# Designing a minibinder against an archaeal phosphatase

An arginine sits on a loop of our target, next to an aspartate and just ahead of a helix bearing a proline and an isoleucine. It offers a binder both a positive charge and a long side chain to lean against. The protein is a low molecular weight phosphatase family member from a Candidatus Aenigmatarchaeota archaeon.

Target sequence: MKKKTILFVCRGNRFRSRIAEEIFNKNAPKDFVARSAGIQYQRYNDRATPIVLRELDIKMNMRKPQKVTKQMLDKASRIIVFPGVSISKNADFWSVKDCHAGDISCIRKGRKQIEKHVKKLLTEIKP

Starting binder, 83 residues: QEKKDKALRMAIILFTYYRRQYGDEDGEGEEEEEEELEAMKNFSPKDYKLFAETFLDMQAQNPGKKNSKAEKIAKELIELLSQ

This is the structural model for those sequences.
Amino acid sequence: MKKKTILFVCRGNRFRSRIAEEIFNKNAPKDFVARSAGIQYQRYNDRATPIVLRELDIKMNMRKPQKVTKQMLDKASRIIVFPGVSISKNADFWSVKDCHAGDISCIRKGRKQIEKHVKKLLTEIKP
Amino acid sequence: QEKKDKALRMAIILFTYYRRQYGDEDGEGEEEEEEELEAMKNFSPKDYKLFAETFLDMQAQNPGKKNSKAEKIAKELIELLSQ
């Protein structure tokens, strides 16, 4: 039985959507999995992203950011976007602002906001 | 101060390895890169330690990309900041 996919999409997949993916997957029910992507090509994760995730005892895989594809959008059971993202599918919106590259104080704050959103989402999808 | 300066220098070396080993070819990202390196100066000793630990986890997940020189630097940085 295939898992239902939650897809997080931000501008570059360097910070916001990747953090959401990792936090969701740490706590996800067995029949859900999160993935993430960006609407723009980016070379590598923000240097702060793995640090702020490790503060939550999450050891992120160092896969590089990926650009969102039509297949990802079509496969997703639910899509969540951040400011600056427009896509051709219905999506929920999480108002977490982007940060300058490497601004760990800003990124840590954004992570805390994402934690709250993921906690609410997990409550909504549990039986 | 001397400990923090040493830690910053070691962390910069690890970031350079991260970019060379795990990034794609790149000519377009250099301006963001300099901004990121400058922002690193605001990292705490705990942040540097966490980065080094994360680097070691990354190496373990990708054995074909392990670099013993970078691994040694990461371990030394963790040891420095654990004293």

All structures here are computer models, and every effect on binding is predicted from them rather than measured. A script chooses the substitutions, and each mutant is compared with the baseline, the best design so far. The starting binder has no reliably placed position on the target.

1. Say we engineer A39S into the binder: is the prediction a gain, a loss, or no real change in binding? Result: No real change. Serine adds a hydroxyl to a small side chain in binder helix 2, but the model still cannot place the binder with confidence.

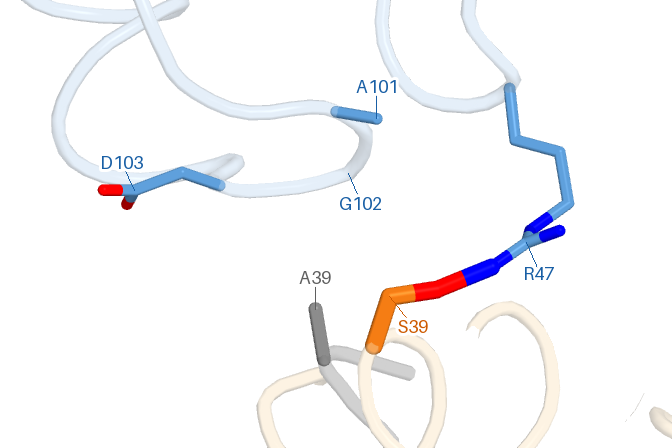
A39S near target R47, A101, G102 and D103, with the old side chain in gray, the new one in orange and target residues in blue. Dashes in these pictures mark polar contacts in a single prediction; only those that persist from model to model count as bonds in the text.

2. Does D57H leave predicted binding unchanged? Result: No, it goes down. Histidine removes a negative charge from binder helix 3. Neither version docks reliably, so contacts cannot explain the decline.

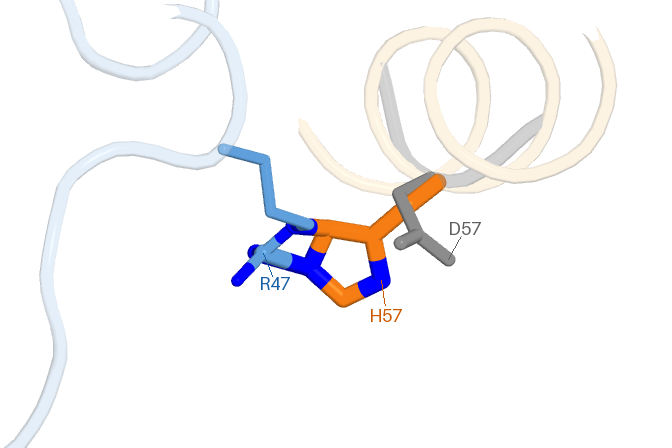
D57H near target R47, with the old binder laid onto the new pose.

3. Is E35I expected to help or hurt? Result: Neither. A branched hydrocarbon replaces an acid in helix 2, and the binder's placement stays uncertain.

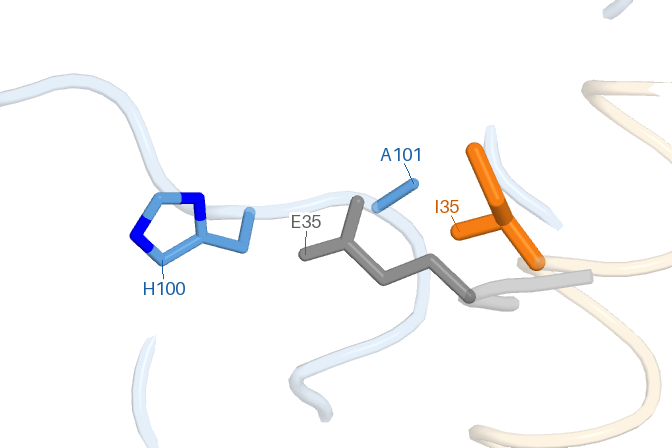
E35I near target H100 and A101.

4. Is the predicted effect of Q61N on affinity enhancing, neutral or detrimental? Result: Neutral. This helix 3 substitution keeps the amide and shortens its reach by one carbon. No dependable interface emerges.

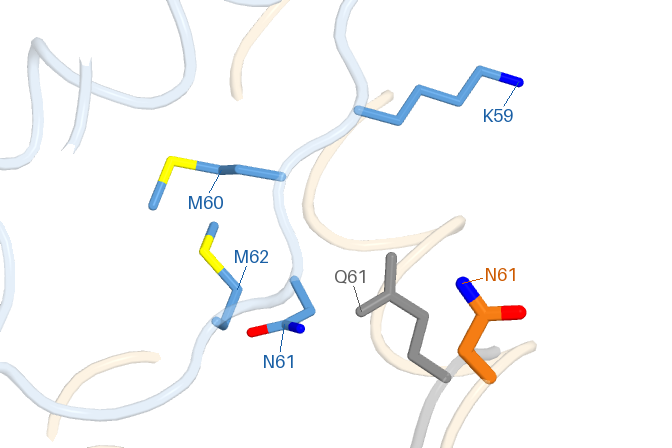
Q61N beside target K59, M60, N61 and M62.

5. If you try D47K, what would you anticipate for binding? Result: A predicted decline. The substitution reverses a charge in helix 3. Lysine might be unwelcome near this arginine-rich site, but without a settled pose that is a guess.

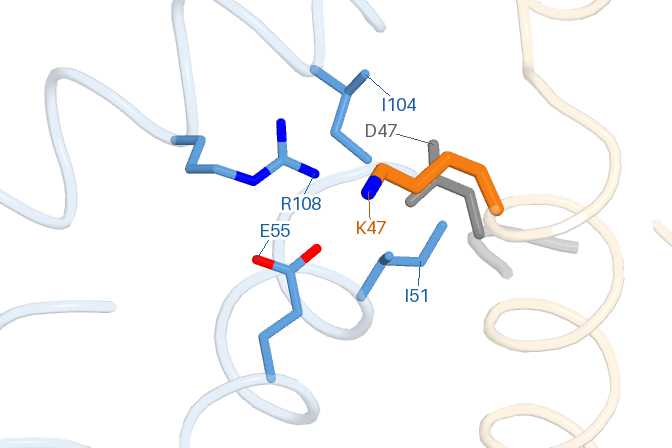
D47K near target I51, E55, I104 and R108.

6. Say we put E33K into the binder: gain, loss, or no real change? Result: No real change is predicted. This charge reversal, in helix 2, leaves the docking as unresolved as before.

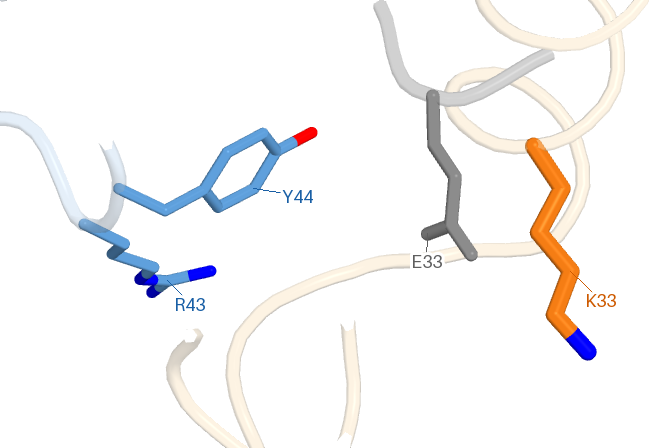
E33K near target R43 and Y44.

7. Do F15Y, E33K and D47N together leave binding unchanged? Result: No, predicted binding goes down. The mutant adds a hydroxyl in helix 1, reverses a charge in helix 2 and neutralizes one in helix 3. E33K alone is neutral, which casts suspicion on the other two, but there are no trustworthy contacts to consult.

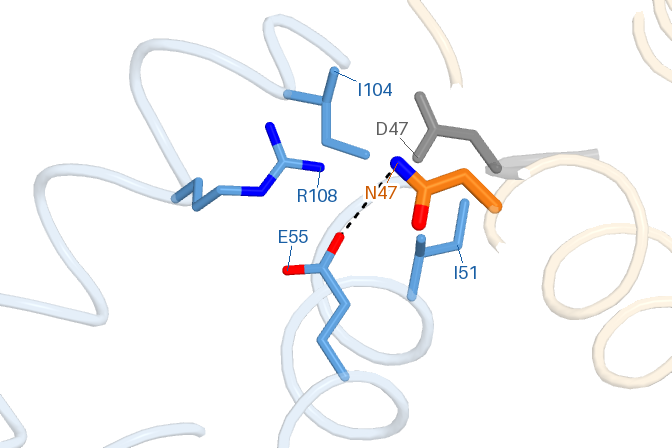
D47N, one of this mutant's substitutions, near target I51, E55, I104 and R108.

8. Do R19L, D26N and A39G help or hurt? Result: Neither, by prediction. Removing charges from helix 1 and the following loop, along with a methyl from helix 2, still gives no clear pose. The starting design remains the baseline.

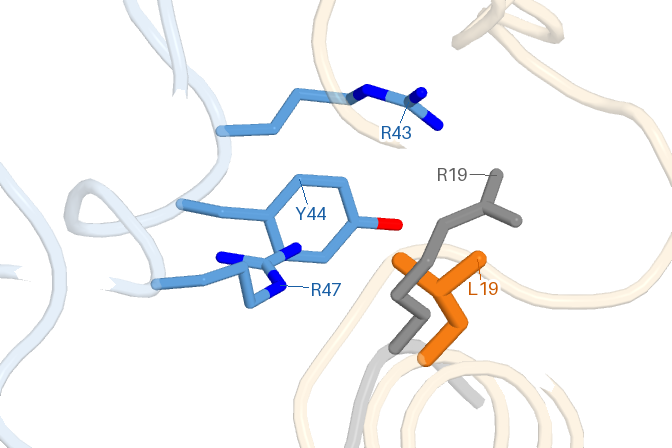
R19L, one of this mutant's substitutions, near target R43, Y44 and R47.

9. How would you classify E33F: enhancing, neutral or detrimental? Result: Strongly enhancing for predicted affinity. The model now settles on a pose, yet the new ring in helix 2 makes no consistent contact with the target, so direct contacts do not explain the gain. Lysine here changed little, suggesting that losing the acid is not enough and that the ring may help organize the binder. E33F joins the baseline.

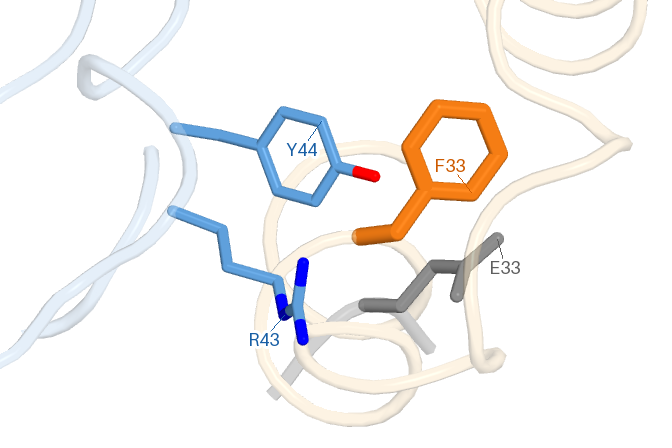
E33F near target R43 and Y44.

10. What would you anticipate from Y18W? Result: Essentially no change in predicted binding. The helix 1 tyrosine rests against target R47, and the larger tryptophan keeps that contact while reaching target P50 and M62. Meanwhile binder L50 and T54 lose touch with target R54, so the changes may cancel. The baseline keeps its tyrosine.

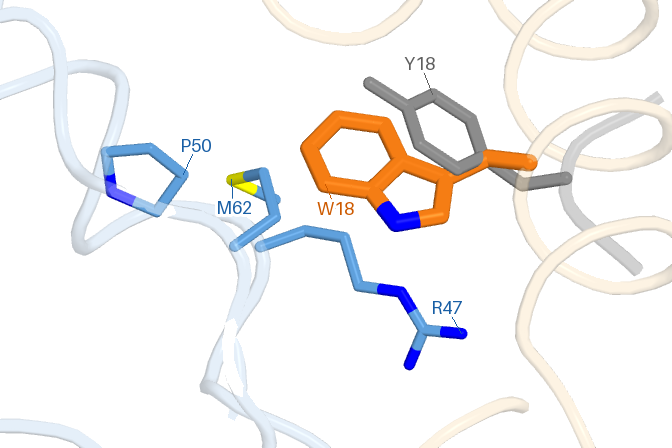
Y18W with target R47, P50 and M62.

11. Say we introduce L50F: gain, loss, or no real change? Result: A predicted loss. Leucine and phenylalanine at this helix 3 position both lie against target I51, R54 and E55. The ring finds no new partner, and binder T54 loses its contact with target R54. Perhaps the extra bulk disturbs a fit that leucine already satisfies.

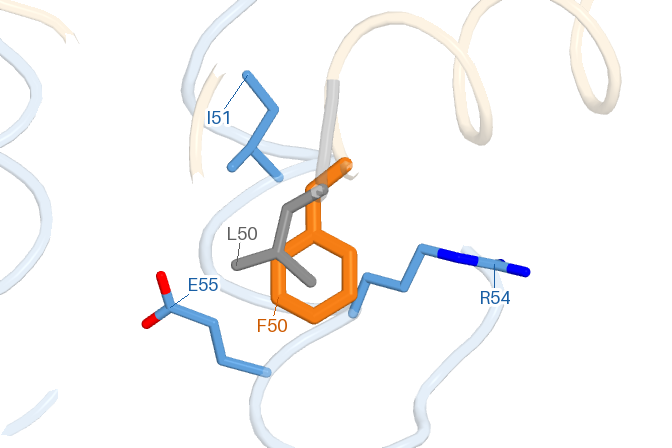
L50F against target I51, R54 and E55.

12. Do Y18W, F43Y and T54S together leave binding unchanged? Result: No, predicted binding goes up sharply. Binder W18 leans on target R47, as the tyrosine did. In the loop before helix 3, binder Y43 keeps phenylalanine's contacts with target I51 and I104 and adds a hydrogen bond to the G102 backbone. The smaller binder S54 stays against target P50 but lets go of I51 and R54. Elsewhere, binder D24 now touches target R43, forms a salt bridge with K64 and makes a backbone hydrogen bond to Y44. Y18W alone was neutral, so the gain probably needs at least one of the others, though neither is isolated. All three enter the baseline.

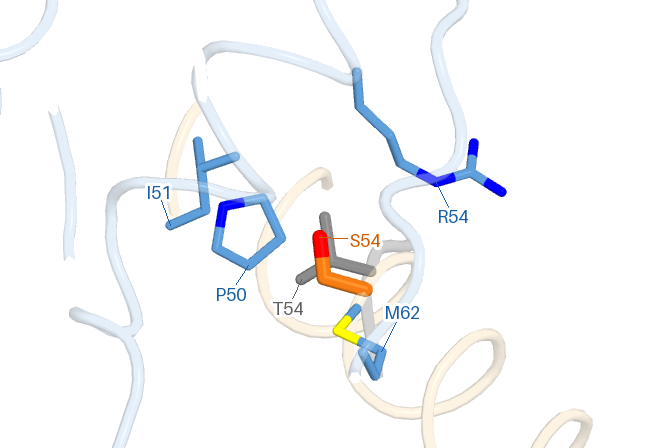
T54S, one of this mutant's substitutions, with target P50, I51, R54 and M62.

13. Do E36Q, A39Q and E53L help or hurt? Result: They hurt predicted binding. Binder E36 in helix 2 forms salt bridges with target R14 and R47, despite lying near the like-charged D46. Glutamine keeps the hydrogen bond to the R47 backbone and the contact with A101, but loses both bridges. Binder L53 in helix 3 still touches target R54, without glutamate's charge pairing. Binder Q39 extends alanine's contact with target G102 to D103, while binder E28 trades its salt bridge from target R43 to R47. Removing two acids that face arginines is a plausible cause, though their effects cannot be separated.

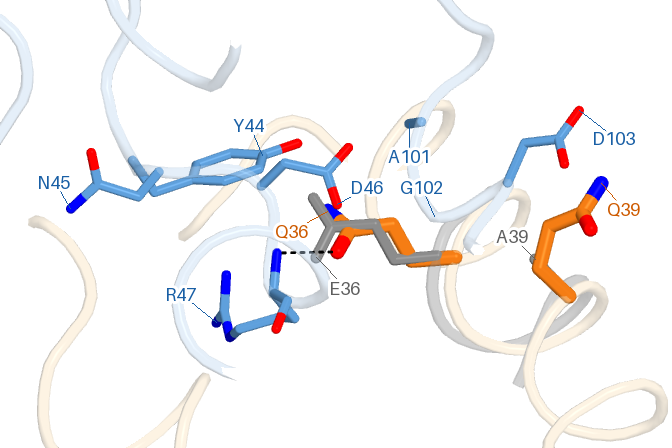
E36Q and A39Q with target Y44, N45, D46, R47, A101, G102 and D103.

14. Is D47S enhancing, neutral or detrimental? Result: Neutral for predicted affinity. Binder D47 touches target I104 and pairs with R108, but also sits near the negative E55. Serine only grazes these residues, so attraction and repulsion may disappear together. Binder F33, which in this baseline lies against target Y44 and R47, also loses those contacts at no evident net cost. The baseline keeps its aspartate.

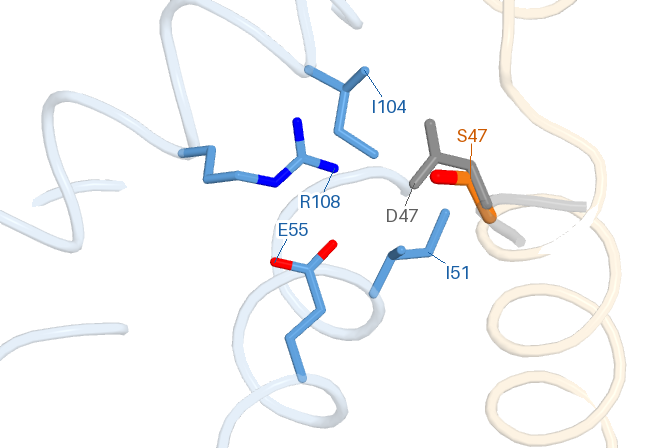
D47S with target I51, E55, I104 and R108.

15. What would you anticipate from F33M, E53R and D57F? Result: A large predicted decline. Binder M33 merely brushes target Y44, where phenylalanine rested on both Y44 and R47. Binder E53 and D57 each formed a salt bridge with target R54. Now R53 brings a like charge and hardly reaches it, while F57 touches R54 and K59 with no charge to offer. Binder Y43 also loses its hydrogen bond, and binder F51 its contact with target R47. New contacts from binder W18 and Y22 to target P50 and M62 do not appear to compensate. Both the lost ring and the lost acids could be responsible.

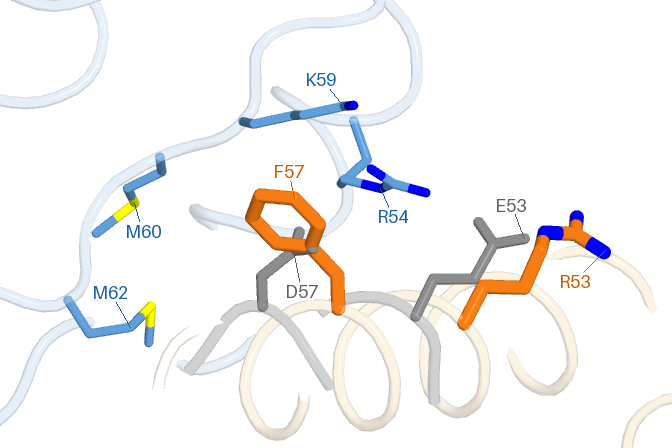
D57F and E53R with target R54, K59, M60 and M62.

16. Say we make A39Q alone: gain, loss, or no real change? Result: No real change in predicted binding. Glutamine keeps alanine's contact with target G102 and adds D103, while binder Y43 loses its hydrogen bond to the G102 backbone. That bond therefore looks dispensable or replaceable. The result also points toward E36Q or E53L as the source of mutant 13's decline. The baseline keeps its alanine.

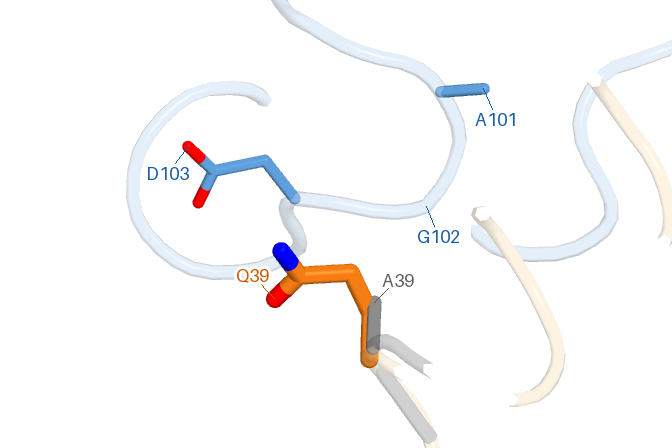
A39Q with target A101, G102 and D103.

The best design is mutant 12, carrying Y18W, E33F, F43Y and T54S. It has a confidently modelled interface and is predicted to bind far better than the start.

Final binder: QEKKDKALRMAIILFTYWRRQYGDEDGEGEEEFEEELEAMKNYSPKDYKLFAESFLDMQAQNPGKKNSKAEKIAKELIELLSQ

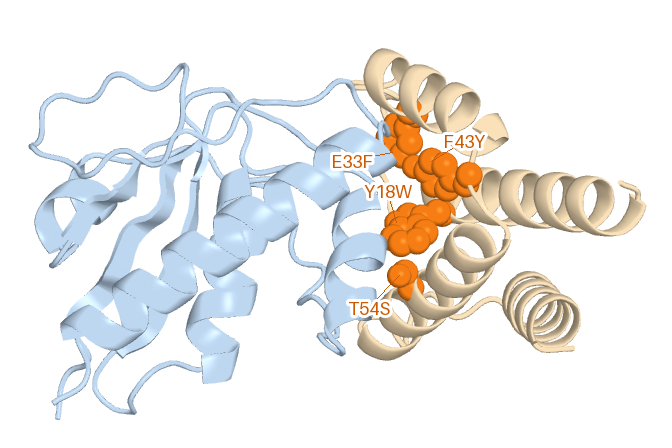
The final complex, with the target in pale blue, the binder in pale orange and side chains that differ from the start as orange spheres.

## What this target wants

The predictions favor aromatic rings around target R47, supplied by binder F15, W18, F33 and F51. Phenylalanine at binder position 33 gives the clearest single gain, although its direct contacts may not be the reason. Binder Y43 covers target I51 and I104, and is favored as a set with W18 and the small S54. Binder position 50 prefers leucine to phenylalanine.

The models also favor acids facing the target's positive charges. Binder E36 pairs with target R14 and R47, and binder E53 and D57 with target R54. Binder D24, D26 and E28 gather at target R43, with D24 also reaching K64. This advice rests mostly on contacts and combined substitutions, so each acid's worth is uncertain.

Binder position 39 tolerates alanine or glutamine, and position 47 aspartate or serine, though lysine there fared worse in the starting design. The predictions argue against stripping acids from binder positions 36, 53 and 57, adding bulk at position 50, or assuming that a larger side chain with more contacts will bind better.